The binder covers one face of the ribosomal processing cysteine protease Prp from Eubacteriales: the side of a helix, together with the neighboring strands and loops. The surface mixes small hydrophobic side chains with polar and acidic ones.

Target sequence: MTTITYTEHDLVIDGHSGNPIVCTGISAISQMVANFVEERGWADVIVSDGHLEIRNVPDEHCGNALFQAMVIAFEDIAVQYPDCVKIVIE

Starting nanobody (VHH): QVQLVESGGGLVQPGGSLRLSCAASGFTFEDYLMNWYRQVPGQGLEWVTSIYRYGLALYADSVKGRFTVSRDNPKSTVSLQMNSLKPEDTGVYYCMALDADDGLREHWGQGTQVTVSS

Modelled complex:
């Protein structure tokens, strides 16, 4: 089970989904966004095995299309694979 | 044709409340991410809140705990309950719909004026 946890400023992705297709999709989307925001200094990124954090996203970027596209994609994956992915709001 | 019409703006004293509404037509409302933005005098366009298709709601720091966004998919409306209003909340509030299934196309309303003044 992969758990994707949102707050207003942080996104935490933790755990393995047990499905290679789902793992690949989450990894591709999350790594693309993480690399983009870290390179520009928009957020802090912490990576370890089975774990990704995007932290301290300012309000001016929480409403931007890149972040919203990522959230939309994770919603689509969670709806299609509900036994593999769980979205949590804190 | 996609249309968004905001309503509920007005003049209110500090500490007061307003409820904004955004009525949507011309599309399948439940497929859209809904946003509120505001244009504050002397500043750029500012993100206020988003409510995603399945109920995830996120808020800017300046409004968290005071504002509540909600959506009514059968009525094709999104609402913004604004409590404990401050002069800093004064601005033109815009509803924006983002099409999750069509290239993330943005559809903007005309805006509604909110004025918080004693």
């Amino acid at each position: 089970m992969t758990t994707i946890t949102y707050t207003e400023h942080d996104l935490v992705i933790d755990g393995h989904s047990g499905n290679p297709i789902v793992c690949t999709g989450i990894s591709a989307i999350s790594q693309m966004v993480a690399n983009f925001v870290e390179e520009r200094g928009w957020a802090d990124v912490i990576v370890s095995d089975g774990h990704l954090e995007i932290r301290n996203v300012p309000d001016e970027h929480c409403g931007n299309a890149l972040f919203q596209a990522m959230v939309i994609a994770f919603e689509d994956i969670a709806v299609q694979y509900p036994d593999c992915v769980k979205i949590v709001i804190e | 044709q996609v249309q968004l019409v905001e309503s509920g703006g007005g003049l209110v004293q500090p500490g007061g409340s307003l409820r904004l509404s955004c009525a949507a037509s011309g599309f399948t409302f439940e497929d859209y991410l809904m946003n509120w933005y505001r244009q504050v005098p002397g500043q750029g366009l500012e993100w206020v809140t988003s409510i995603y298709r399945y109920g995830l709601a996120l808020y800017a720091d300046s409004v968290k705990g005071r504002f509540t966004v909600s959506r009514d998919n059968p009525k094709s409306t999104v609402s913004l309950q604004m409590n404990s209003l401050k002069p800093e909340d004064t601005g033109v509030y815009y509803c924006m719909a983002l099409d999750a299934d069509d290239g993330l196309r943005e559809h903007w309303g005309q805006g509604t004026q909110v004025t918080v003044s004693s």

Residues are numbered sequentially along each chain, without an antibody numbering scheme. All structures and binding outcomes here are computed, and none is measured.

At the start, binder Leu33 and Tyr52 lie against target Gln68 and Ile72, while binder Arg53 and Tyr54 meet the helix around Glu75. Binder Leu56 reaches the strands, and the framework covers the loops. Each candidate is built on the current lead and compared with it.

The first candidate, L104Y in CDR3, is predicted to leave affinity about the same. Tyrosine rests against target Ala69 just as leucine does, so the larger ring gains nothing evident. The starting design remains the lead.

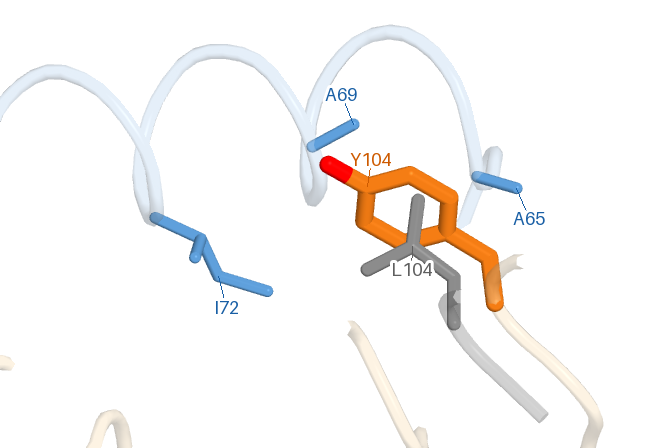
L104Y beside target Ala65, Ala69 and Ile72, with the old side chain gray, the new one orange and target residues blue. In every panel, a dashed line is a polar contact in that particular model; the text follows the consensus of the predictions, so the two can differ.

R53Y in CDR2 is predicted to bind far worse and is dropped. Arginine forms salt bridges with target Glu75 and Asp76 and a hydrogen bond to the Ile72 backbone. Neutral tyrosine cannot replace the salt bridges, a plausible cause, although its pose is too uncertain to interpret.

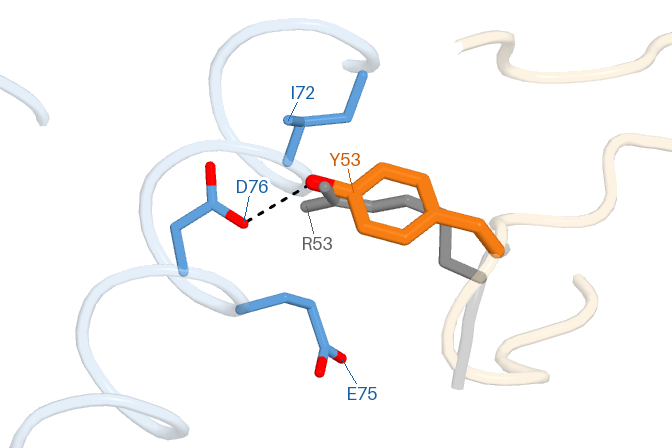
R53Y with target Ile72, Glu75 and Asp76.

N35G in CDR1 is computed to be harmless but no help, so the lead stays. Glycine gives up the hydrogen bond to target Gln68, and binder Tyr37 forms one instead, which may compensate.

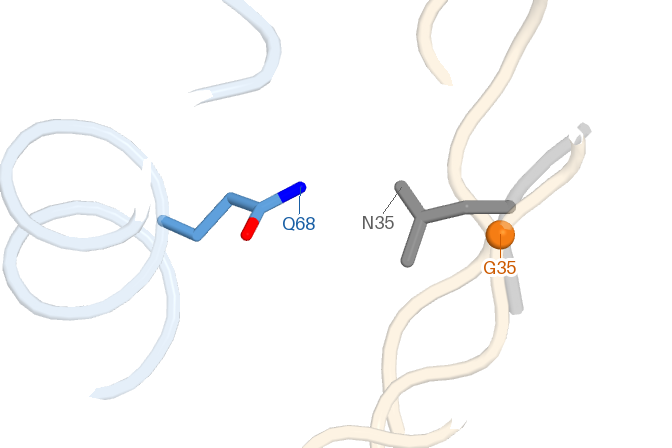
N35G with target Gln68.

With L56A/L58R in CDR2, predicted affinity falls sharply. Alanine keeps leucine's contact with target Ile89 but loses Tyr6. Arg58, replacing a leucine at the fringe, hydrogen-bonds to target Tyr6 and the backbone of Thr7, Glu8 and Cys62, while binder Tyr52 leaves Gln68 and Ile72. The polar gains may not repay the lost packing, but neither edit can be blamed alone. Both are discarded.

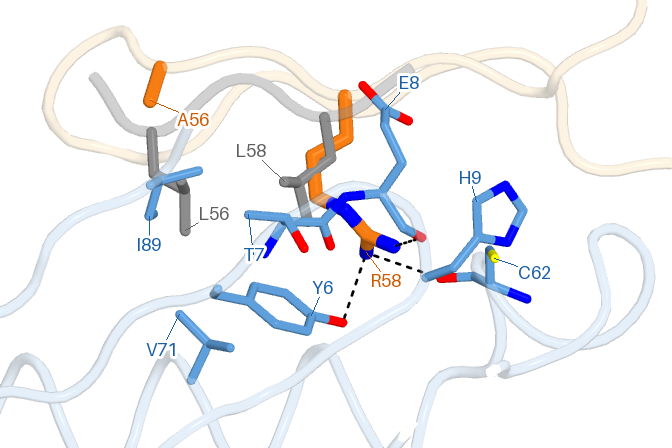
L56A/L58R with target residues including Tyr6, Glu8, Cys62 and Ile89.

Y59L, at the end of CDR2, makes no appreciable difference to predicted binding and is not kept. Both side chains only graze target Glu8, consistent with a peripheral position.

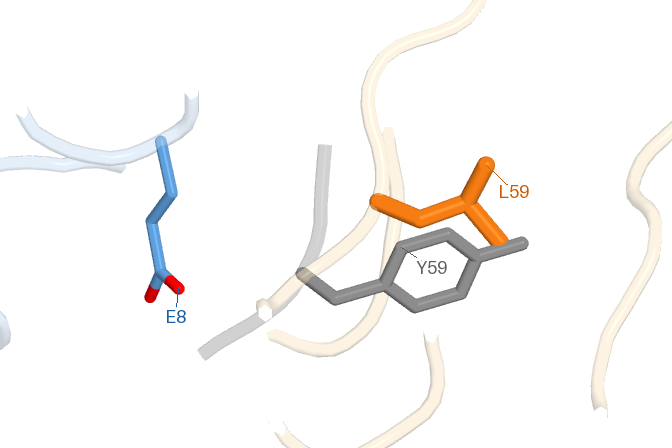
Y59L with target Glu8.

A57I in CDR2 is expected to enhance affinity and becomes the current lead. Alanine brushes target Ile89, isoleucine makes no lasting contact, and binder Tyr52 loses its packing against Gln68 and Ile72. The contacts do not explain the gain; a β-branched side chain might influence the loop's shape.

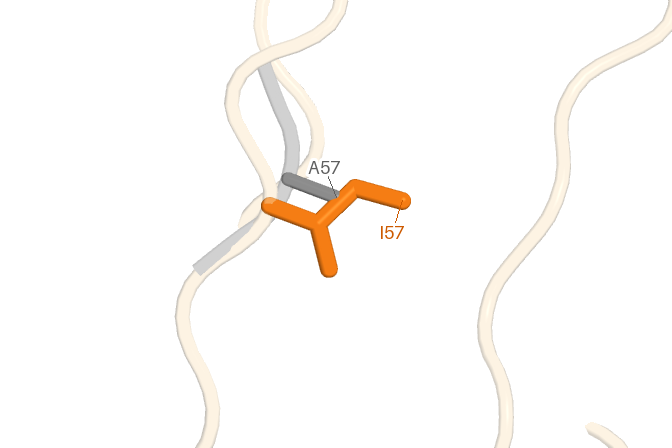
A57I, with no target residue close enough to be drawn.

The CDR2 pair Y52F/Y54F is predicted to be harmful and is set aside. Phe52 retains target Val71 and Glu75 and adds Gln68, while Phe54 still lies against Glu75 and Val79. The hydroxyls may suit this partly polar surface, but no lost contact accounts for the result, and the edits are not separated.

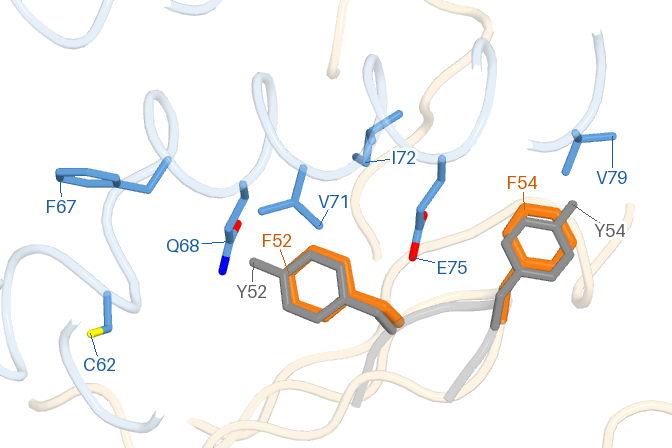
Y52F/Y54F with target residues including Gln68, Val71, Glu75 and Val79.

For R53K, predicted affinity falls, and the lead is unchanged. Lysine keeps the salt bridge to target Asp76 but loses the one to Glu75 and the hydrogen bond to the Ile72 backbone. In this pose, arginine's broad guanidinium group seems to bridge partners that a single amine cannot.

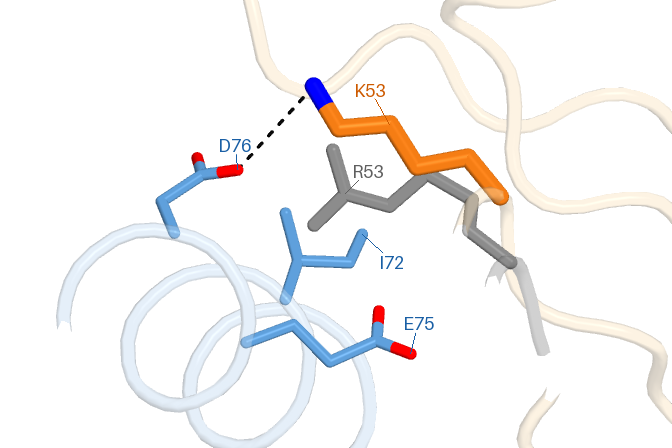
R53K with target Ile72, Glu75 and Asp76.

D31N in CDR1 is computed to be neutral and is not adopted. Neither residue holds a contact with the target, so removing this negative charge appears to matter little.

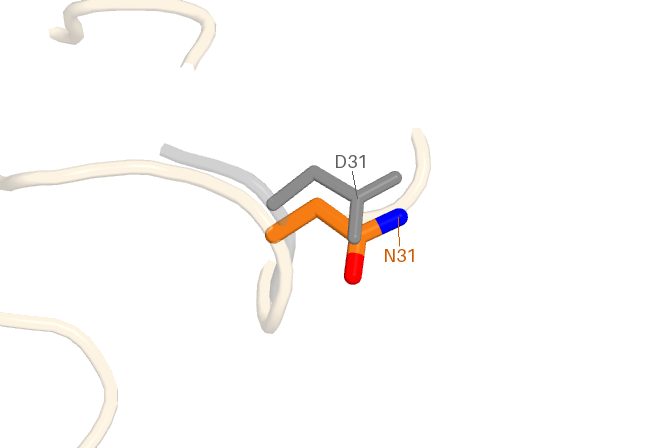
D31N, with no target residue near enough to be shown.

L33F, also in CDR1, is expected to reduce affinity, so leucine stays. Leucine touches target Gln68 and Ile72, but phenylalanine keeps only Ile72. Binder Arg53 also loses its bonds to Glu75 and the Ile72 backbone, suggesting that the bulkier ring disturbs its neighbors.

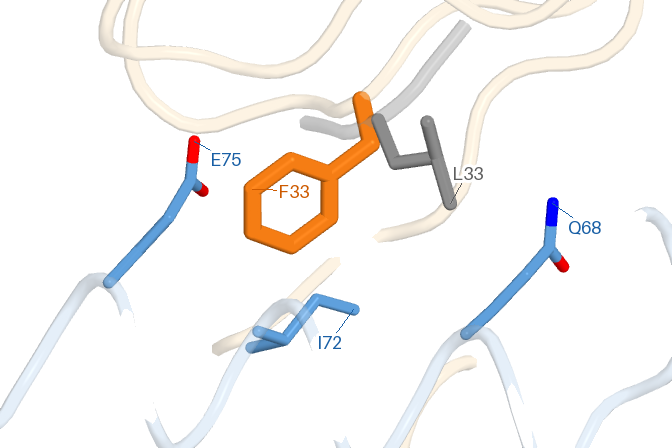
L33F with target Gln68, Ile72 and Glu75.

R53K/L56T in CDR2 is predicted to bind better and takes over as the current lead. The pose shifts, and Lys53 trades arginine's salt bridges for a backbone hydrogen bond to target Glu75. Thr56 loses leucine's contact with Tyr6, keeps Ile89, and hydrogen-bonds to Glu75 through both backbone and side chain. Binder Tyr37 also gains a hydrogen bond to Gln68.

Because R53K alone is computed to be unfavorable, the gain appears to need threonine, whose hydroxyl and methyl suit a spot between an acid and a hydrophobic residue. Whether it also needs lysine is untested.

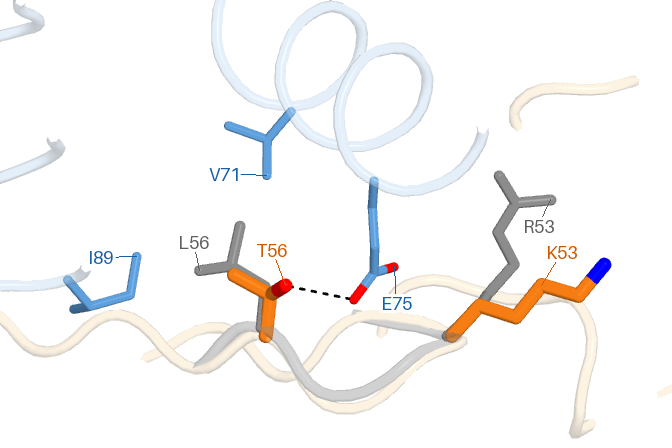
R53K/L56T with target Val71, Glu75 and Ile89, the old binder laid onto the new pose.

G55W/L98G, spanning CDR2 and CDR3, is computed to be unfavorable and goes no further. Trp55 keeps glycine's backbone hydrogen bond to target Glu75 and adds packing against Glu75, Ala78, Val79 and Ile87. Gly98 removes leucine's light touch on Gln68 and Ile72. Elsewhere, binder Tyr37 loses Gln68 and Leu58 loses Ile89, so the interface may be reseated less well, through either edit or both.

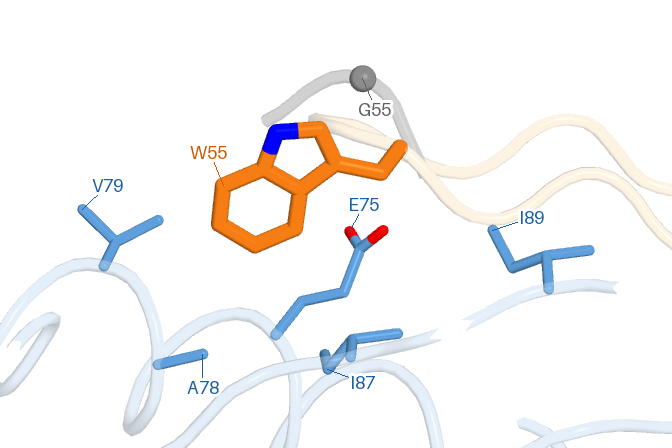
G55W, one edit of the pair, with target Glu75, Ala78, Val79, Ile87 and Ile89.

Y54N in CDR2 is predicted to be very harmful, and tyrosine is retained. Asparagine hydrogen-bonds to target Glu75 but gives up the ring's contacts with Asp76 and Val79. The backbone bonds from binder positions 54 and 55 to Glu75 also disappear. A short polar side chain seems unable to hold the loop against the helix.

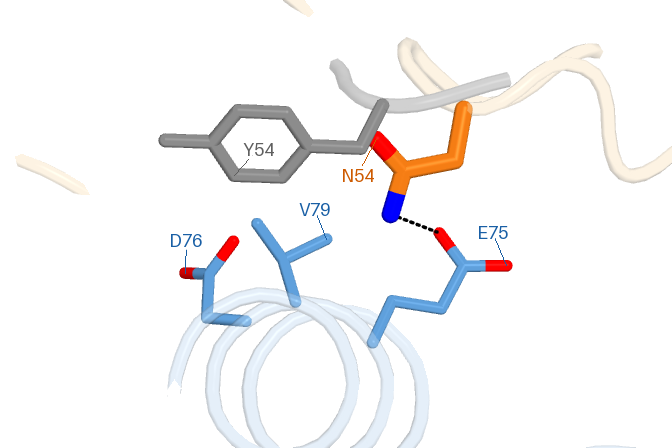
Y54N with target Glu75, Asp76 and Val79.

L104Y is tried again on the current lead, where predicted affinity rises, and it is carried forward. Tyrosine now spans target Ala69 and Ile72, where leucine reaches only Ala69, while binder Ala100 loses Ile72. The shifted pose probably lets the ring cover a hydrophobic patch it missed before.

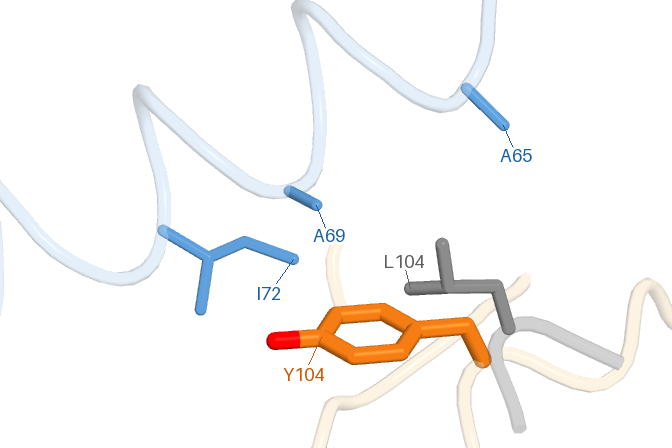
L104Y with target Ala65, Ala69 and Ile72.

G55H/L98P is expected to reduce affinity greatly and is not taken up. His55 keeps glycine's backbone bond to target Glu75 and adds nothing, while Pro98 only skims Gln68. As with the earlier pair at these positions, binder Tyr37 loses Gln68 and Leu58 loses Ile89. Replacing glycine could strain CDR2, or proline could distort CDR3; the pair cannot distinguish these.

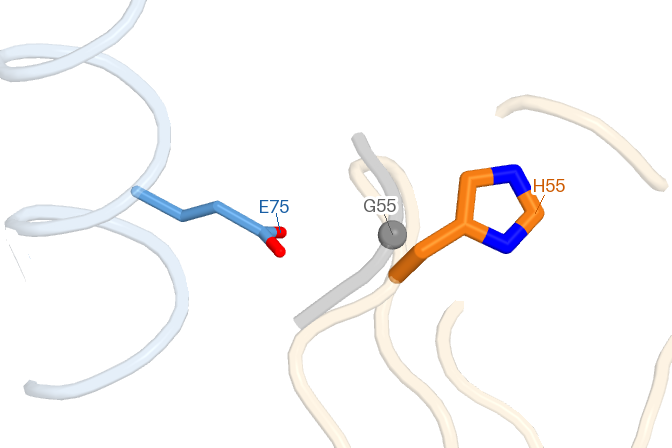
G55H, one edit of the pair, with target Glu75.

Y54R is predicted to bind worse, leaving the lead in place. Arginine preserves the contacts with target Glu75 and Val79 and adds a salt bridge to Asp76, but binder Lys53 loses its backbone bond to Glu75. A flexible charged chain may support the loop less well than tyrosine's ring.

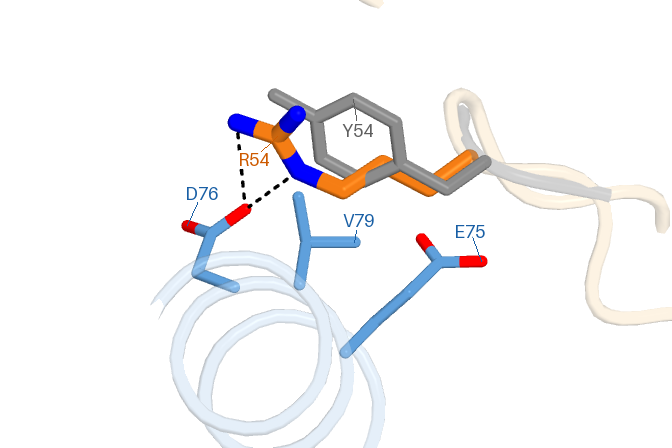
Y54R with target Glu75, Asp76 and Val79.

The best design overall carries R53K/L56T/A57I/L104Y. It is predicted to bind far better than the start, with a confidently modelled interface.

Final sequence: QVQLVESGGGLVQPGGSLRLSCAASGFTFEDYLMNWYRQVPGQGLEWVTSIYKYGTILYADSVKGRFTVSRDNPKSTVSLQMNSLKPEDTGVYYCMALDADDGYREHWGQGTQVTVSS

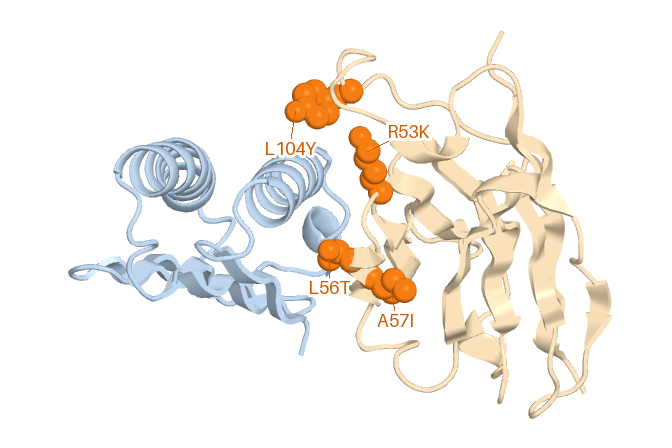
The final complex, with the target pale blue, the binder pale orange and side chains that differ from the start as orange spheres.

The predictions favor a binder whose CDR2 wraps target Glu75 in backbone hydrogen bonds from positions 53 to 56. Small, hydroxyl-bearing Thr56, paired with Lys53, reinforces that network, and Tyr54 supplies a ring against Val79. Around it, the target's hydrophobic residues call for nonpolar or aromatic partners: binder Leu33 at Ile72, Tyr52 at Val71 and Ile72, Tyr104 at Ala69 and Ile72, and Leu58 at Tyr6 and Ile89. Target Gln68 takes hydrogen bonds from binder Asn35 and Tyr37, and Ile57 is favored without a direct contact.

The predictions argue against tyrosine at binder position 53, phenylalanine at 33, asparagine or arginine at 54, and removing the hydroxyls at 52 and 54 together. They also disfavor L56A/L58R and both joint replacements of Gly55 and Leu98. On this surface, an added salt bridge or a larger contact patch does not ensure better predicted binding when neighboring interactions are lost.